Interviewer: What is the target, and where is the site?

Designer: It is a DUF4369 domain-containing protein from Bacteroidales, possibly just one domain of it. A nanobody is modelled against a surface of helices, strands and loops. Every structure and binding outcome here is computed rather than measured.

Interviewer: The target sequence is MQKVYCFITLLFMLSCASFESKYIIEGKLKGKTYDGEFIYLVPVEGATAETVDSVQIKDGAFRFEGDASVPSICILRTRPLLRMELQELLVVTEPGTISVILDTESSAKGTPQNEALQLWKEQKRNSDFAYTNINQQLLEADESKKKELKKLQMKYDKEYSNFNYNFVKQYKHTAVGEFVYKMTGFSFTPEQKKELNSL

The starting nanobody, numbered sequentially rather than by an antibody scheme, is EVQLVESGGGVVQPGGSLRLSCVASRITLRLELIAWYRQTPGNQRDWLATILGDGTASYADSVKGRFTVSRDNAKNTVYLQMNSLRPEDTALYYCRDELRGYWGQGTLVTVSS

The two are predicted to dock like this:
Amino acid sequence: MQKVYCFITLLFMLSCASFESKYIIEGKLKGKTYDGEFIYLVPVEGATAETVDSVQIKDGAFRFEGDASVPSICILRTRPLLRMELQELLVVTEPGTISVILDTESSAKGTPQNEALQLWKEQKRNSDFAYTNINQQLLEADESKKKELKKLQMKYDKEYSNFNYNFVKQYKHTAVGEFVYKMTGFSFTPEQKKELNSL
Amino acid sequence: EVQLVESGGGVVQPGGSLRLSCVASRITLRLELIAWYRQTPGNQRDWLATILGDGTASYADSVKGRFTVSRDNAKNTVYLQMNSLRPEDTALYYCRDELRGYWGQGTLVTVSS
Repeated sequence: MQKVYCFITLLFMLSCASFESKYIIEGKLKGKTYDGEFIYLVPVEGATAETVDSVQIKDGAFRFEGDASVPSICILRTRPLLRMELQELLVVTEPGTISVILDTESSAKGTPQNEALQLWKEQKRNSDFAYTNINQQLLEADESKKKELKKLQMKYDKEYSNFNYNFVKQYKHTAVGEFVYKMTGFSFTPEQKKELNSL
Repeated sequence: EVQLVESGGGVVQPGGSLRLSCVASRITLRLELIAWYRQTPGNQRDWLATILGDGTASYADSVKGRFTVSRDNAKNTVYLQMNSLRPEDTALYYCRDELRGYWGQGTLVTVSS
């Protein structure tokens, strides 16, 4: 009777602690072409040989797990020659199961901050594409076209700044919100920064 | 195609200083997450420093206090200021765009008496 209670209580406590403080990254690739290659989980800040985790791809899949008590922004990356085929991916090591697809356009889902970060990455990609397109047109534009293109660029700058401001506001006090503020906060007005700092 | 170009490497004596530059074409580095790495022969590339868009920086313990990463947005350039250089700092130095996954070709730093 007492041995059974001790084991049950211990199992419950261990299960709760593991669940609440653990991230799991379950990654999938197309086919088995990359089996035997290493995937690295690299913190954006404070990366060392001891803080970088690595696993091998087996059967078109890979798995990381670790402590999620302090969520962190990390990059899933491969060796340099594969990076055109397997897009490196920002993830947040928050509690829960993170579903990752590594392909030419990689994605993460399954946890709140990773879903938010995925939307942020997609918006950044759209903004980067729009800027590259305008900059190419500016190289060949006459003065009238340059004026038009610069007005369009200012519009996109404002839209992207507003997106990031609202993102940081919505995700205040999270690892992903702090990261986006550090990346994009230079574009916010003093009033916007004052508001964000008071939340 | 985006390319990152490092420059500023060279030969210095122990205790000397060098300033490395990382510049990119066709992208605005202010919007990117830029990091510095180094590589000695036969070893993996070691992370050294990262700089975020607001100028927030982080450093590996091996270089903290000696190296400083900074950004000059007007010149679209990220710098690595290396002070109090030691022979073990001899390496090929790379900048990297962490969000896009692009590496530069590297610049060689040699610290020898």

Take L99Y. The binder's Leu99, in CDR3, rests against the target's Leu90 and Lys124. Is predicted binding tighter or looser?

Designer: Far looser. The mutant has no reliable pose, so I can only infer that tyrosine is too bulky or polar for this spot.

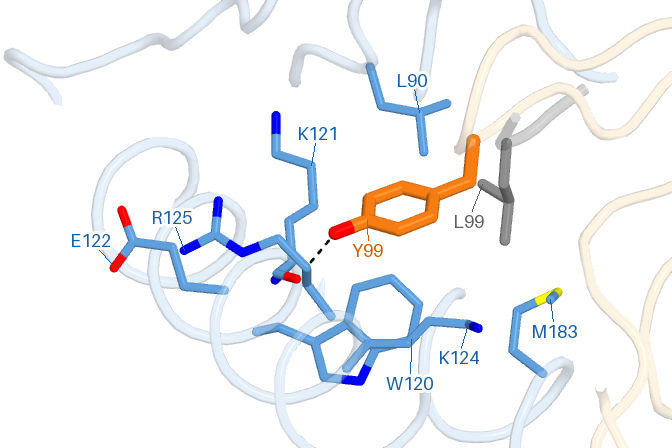
L99Y near target Leu90, Trp120 and Lys124, with the old side chain gray, the new one orange and target residues blue. Dashes in these pictures mark polar contacts in a single prediction; the discussion ignores those that don't recur across predictions.

Interviewer: In R30G+T56L, Arg30 of CDR1 lies on the target's Phe186, and Thr56 of CDR2 grazes its Lys182. Is binding preserved?

Designer: No, it's predicted to fall sharply, with no convincing placement. Glycine strips away a packing side chain, but either mutation could be responsible.

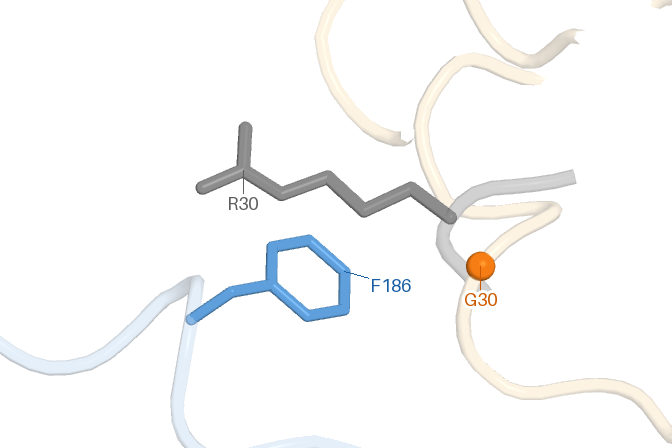
R30G beside target Phe186.

Interviewer: Imagine only T50L, where CDR2's Thr50 just brushes the target's Val44. How would affinity compare with the running best?

Designer: It's predicted to be comparable. Leucine packs against Val44, and the binder's Asp61 meets the target's Thr48, but the added contact apparently brings little. The starting design stays.

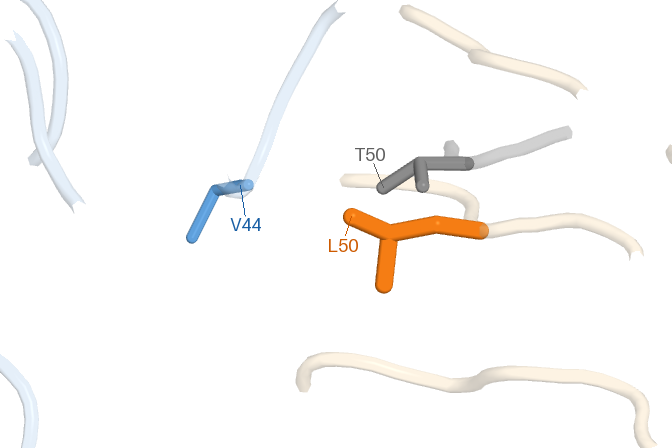
T50L beside target Val44.

Interviewer: Would R96L+E98Y help or hurt? In CDR3, Arg96 pairs with the target's Glu88, though near its positive Arg77 and Arg83. Glu98 pairs with Arg77 and touches the target's Ile75.

Designer: Hurt, badly, in the prediction, and no dependable pose emerges. Giving up the salt bridges probably outweighs any relief from repulsion, though the mutations can't be separated.

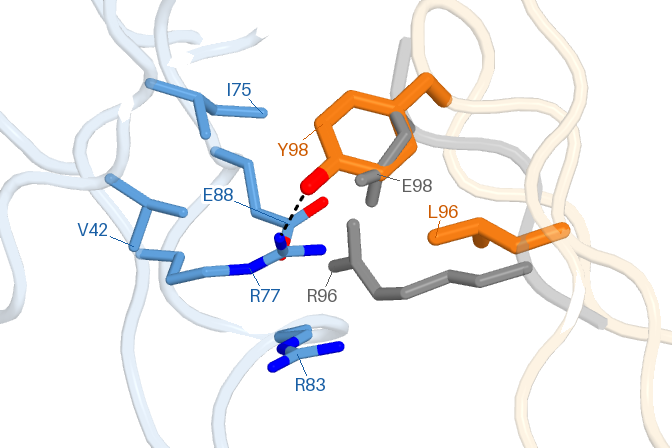
R96L+E98Y among target Ile75, Arg77, Arg83 and Glu88.

Interviewer: Gly53 in CDR2 makes a backbone-to-backbone hydrogen bond with the target's Lys182. Tighter or looser after G53S?

Designer: Looser, as modelled. Serine keeps that bond, adds one to the target's Met183 backbone, and packs on Met183 and Phe186. Elsewhere the binder's Arg30 and Glu32 gain polar partners, while its Arg30, Leu33 and Arg100 lose some packing. The contacts don't clearly explain the decline.

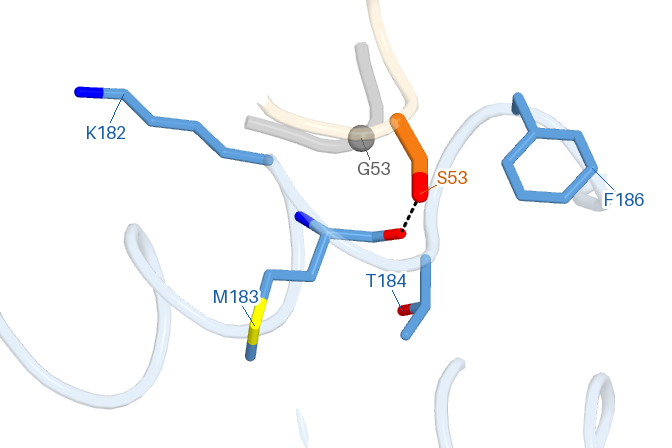
G53S near target Lys182, Met183 and Phe186.

Interviewer: Does binding survive G53A+E98G, which alters that backbone-bonded glycine and the glutamate paired with the target's Arg77?

Designer: No, predicted binding is greatly reduced, and the pose is uncertain. Crowding at 53 and a missing salt bridge are both plausible causes.

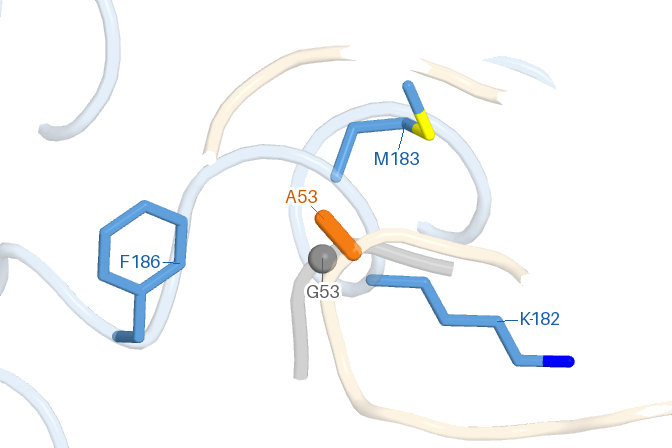
G53A near target Lys182, Met183 and Phe186.

Interviewer: Suppose the only difference is L52E. CDR2's Leu52 leans on the target's Lys182 and Met183. How does affinity compare?

Designer: Predicted affinity is much lower, without a trustworthy pose. A charge probably suits this greasy contact poorly, even with a lysine nearby.

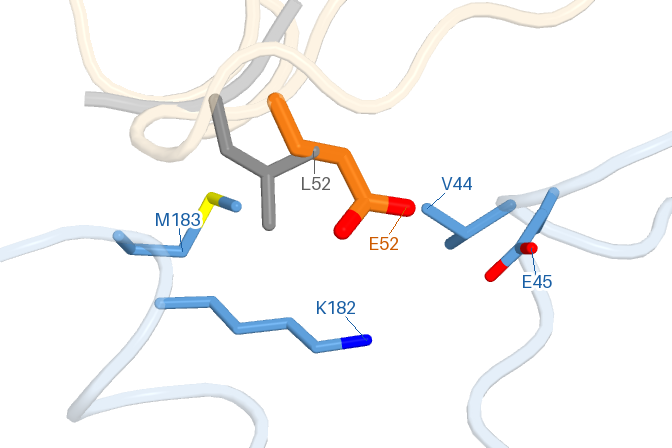
L52E near target Val44, Glu45, Lys182 and Met183.

Interviewer: Would T28I+L31M help or hurt? In CDR1, Thr28 has no steady partner, and Leu31 packs against the target's Phe186.

Designer: It's predicted to help, and becomes the running best. Ile28 only skims the target's Asn135, and Met31 makes no lasting contact. The binder's Arg30 leaves Phe186 to bond with the target's Ser127 and Asp128, and Glu32 reaches the target's Tyr160, while Leu33 loses Met183. CDR1 may settle better, but G53S gains the same bonds and fares worse, so they aren't the whole explanation. Neither mutation earns sole credit.

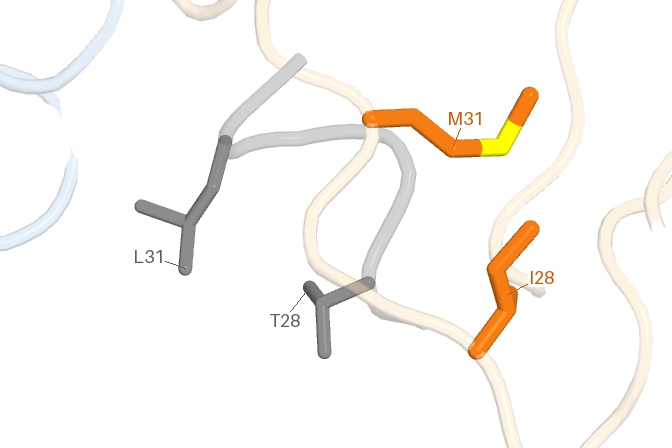
T28I+L31M, with the old binder laid onto the new pose and no target residue close enough to draw.

Interviewer: Arg30 now engages the target's Ser127, Asp128, Asp157, Tyr131 and Tyr160, while Leu33 in CDR1 touches its Val44. Tighter or looser with R30G+L33R?

Designer: Much looser, by prediction, with no settled pose. Removing arginine's salt bridges could do that, and so could putting a charge against valine.

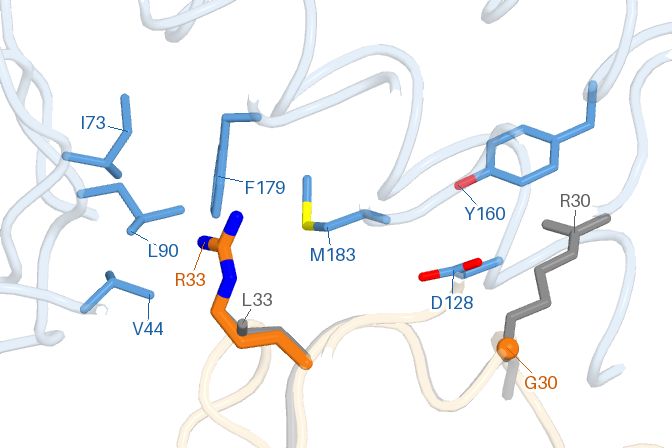
R30G+L33R laid onto the earlier design's pose, near target Val44, Asp128, Tyr160 and Met183.

Interviewer: CDR1's Glu32 forms a salt bridge with the target's Lys124, hydrogen-bonds to its Tyr160, and packs on Tyr160, Met183 and Thr184. Is binding preserved in E32R?

Designer: No, it's expected to drop steeply, and the model finds no firm placement. Reversing the charge likely turns attraction to Lys124 into repulsion.

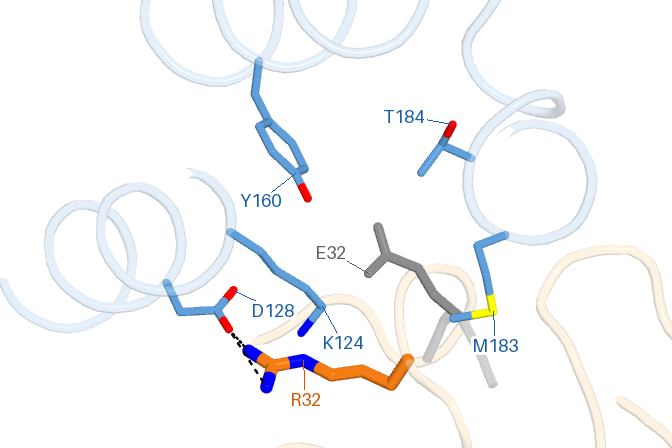
E32R near target Lys124, Asp128 and Tyr160.

Interviewer: Picture the running best with just G53I, at the glycine bonded to the target's Lys182. How would affinity compare?

Designer: Far lower, as computed. Isoleucine packs on the target's Met183 and Phe186, but the backbone bond disappears, and the binder's Glu32 loses Tyr160 and Thr184. Since serine also does worse, this position seems to prefer glycine's small size or backbone freedom.

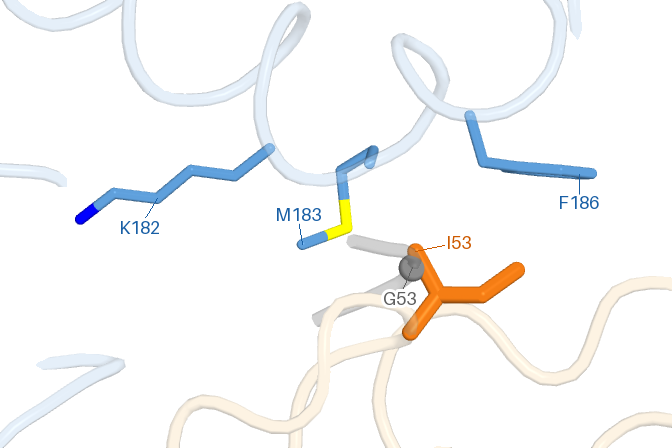
G53I near target Lys182, Met183 and Phe186.

Interviewer: Gly101 in CDR3 has no consistent contact with the target. Would G101Q help or hurt?

Designer: Help, the prediction says, so it joins the running best. Glutamine packs against the target's Glu88 and hydrogen-bonds to its backbone. A long, neutral polar side chain plausibly reaches this loop without adding charge to an already charged patch.

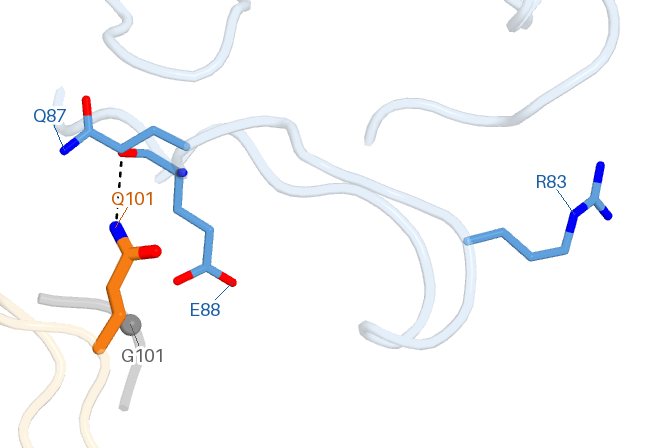
G101Q near target Arg83, Gln87 and Glu88.

Interviewer: In I28T+E32V, Ile28 lightly touches the target's Tyr131 and Asn135, and Glu32 holds its Lys124 and Tyr160. Tighter or looser?

Designer: Far looser in the model. Thr28 grazes the target's Tyr131 and Asp157. Val32 packs on Lys124 and Met183 but makes neither the salt bridge nor the hydrogen bond. I suspect that loss, though reverting position 28 may contribute.

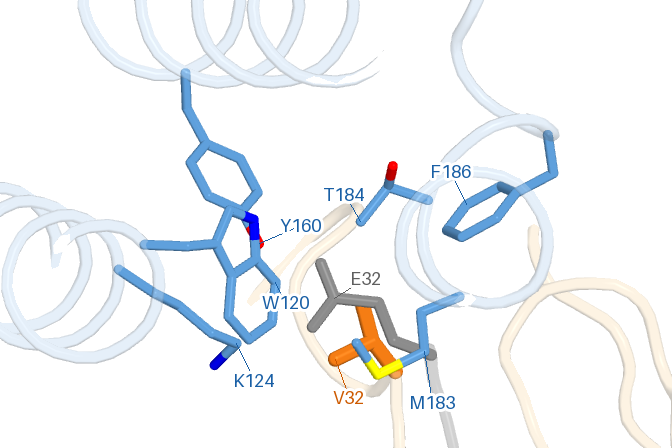
E32V near target Lys124, Tyr160 and Met183.

Interviewer: And E32G alone, at that same partner of Lys124 and Tyr160? Is binding preserved?

Designer: No, the predicted loss is large. Glycine scarcely reaches the target's Met183, and the binder's Gln101 loses its bond to Glu88 while gaining contact with Gln87. Together with arginine and valine, this suggests that position 32 needs glutamate's charge and reach.

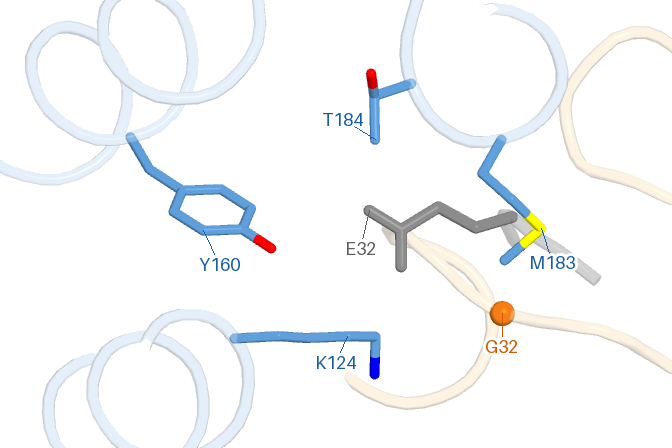
E32G near target Lys124, Tyr160, Met183 and Thr184.

Interviewer: Consider I27Y+L52E. CDR1's Ile27 sits on the target's Thr132 and Asn135, and Leu52 now contacts its Glu45, Phe179, Lys182 and Met183. How does affinity compare?

Designer: It's predicted to be much lower. Tyr27 keeps only Asn135. Glu52 loses Phe179 and Lys182 and sits near the like-charged Glu45. L52E alone also does poorly on the starting design, so it may suffice, leaving the tyrosine's effect unknown.

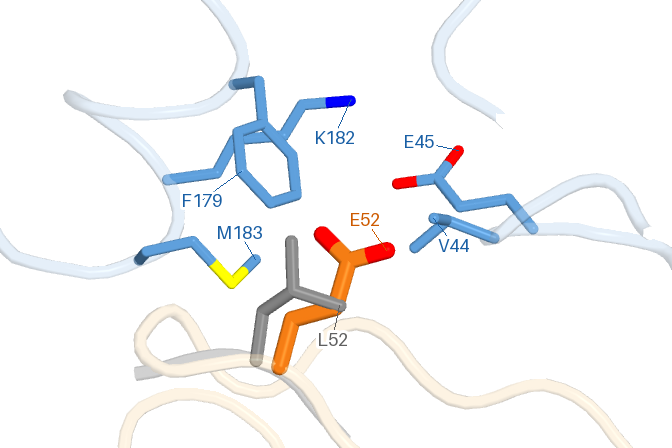
L52E near target Glu45, Phe179, Lys182 and Met183.

Interviewer: Would L52F help or hurt, in place of that leucine among the target's Glu45, Phe179, Lys182 and Met183?

Designer: Help, as modelled, and it is carried into the running best. Phenylalanine keeps the same partners, and its broader ring probably fills the space better. The binder's Trp47 and Ser58 add contacts with Glu45, and Ile27 reaches the target's Gln136, although Glu32 loses Thr184.

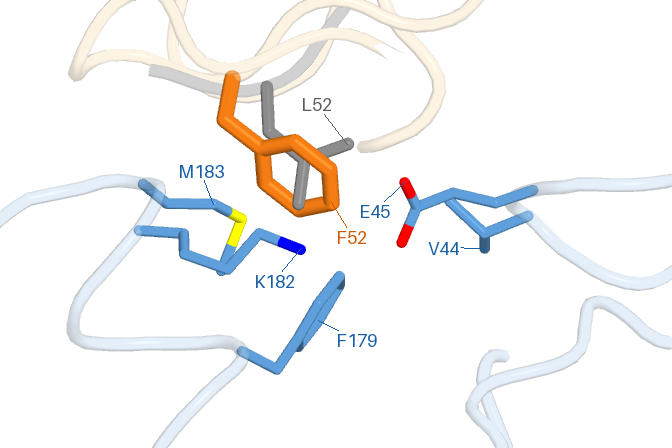
L52F near target Glu45, Phe179, Lys182 and Met183.

Interviewer: With Phe52 packed among those same residues, is binding tighter or looser after F52P?

Designer: It's predicted to be far looser. Proline keeps only the target's Lys182 and Met183, and the pose shifts. The binder's Ile27 loses Thr132 and Gln136, and Ile28 loses a backbone hydrogen bond to Asn135. Proline is probably too short to fill the space, and may distort CDR2.

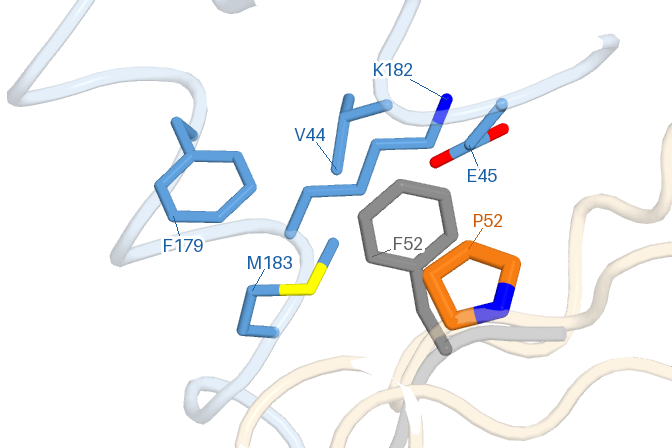
F52P near target Glu45, Phe179, Lys182 and Met183.

Interviewer: Which design is best overall?

Designer: The one carrying T28I+L31M+L52F+G101Q. It is predicted to bind far better than the start, with a confidently modelled interface.

Its sequence is EVQLVESGGGVVQPGGSLRLSCVASRIILRMELIAWYRQTPGNQRDWLATIFGDGTASYADSVKGRFTVSRDNAKNTVYLQMNSLRPEDTALYYCRDELRQYWGQGTLVTVSS

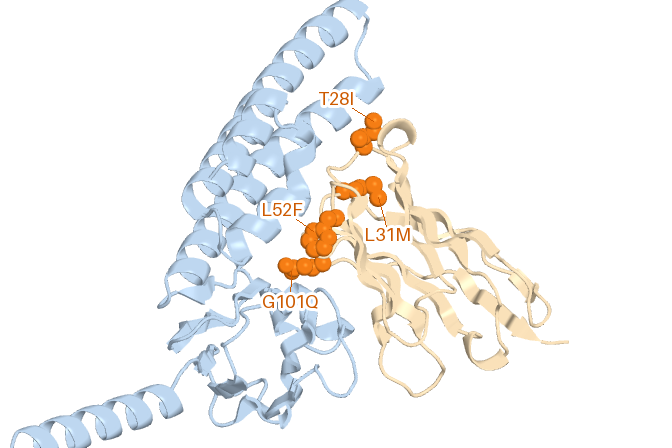
The whole final complex, with the target pale blue, the binder pale orange and side chains that differ from the start as orange spheres.

Interviewer: So what does this target want from a binder?

Designer: The predictions favor a large hydrophobic side chain at binder position 52, ideally phenylalanine among those tried, against the target's Phe179 and Met183. They favor glycine at 53 for the backbone bond to Lys182, glutamate at 32 for Lys124 and Tyr160, leucine over tyrosine at 99, and glutamine at 101 for Glu88. Ile28 and Met31 are favored as a pair.

The modelled interface also uses binder Arg30 against Asp128 and Asp157, Arg96 against Glu88, Glu98 against Arg77, and hydrophobic Ile27 and Leu33. These change only in paired mutations, so their individual importance is less certain.

The predictions argue against charge or proline at 52, side chains at 53, and removing or reversing the charge at 32. Extra contact alone, as with Leu50 or Ser53, is no guarantee of better predicted binding.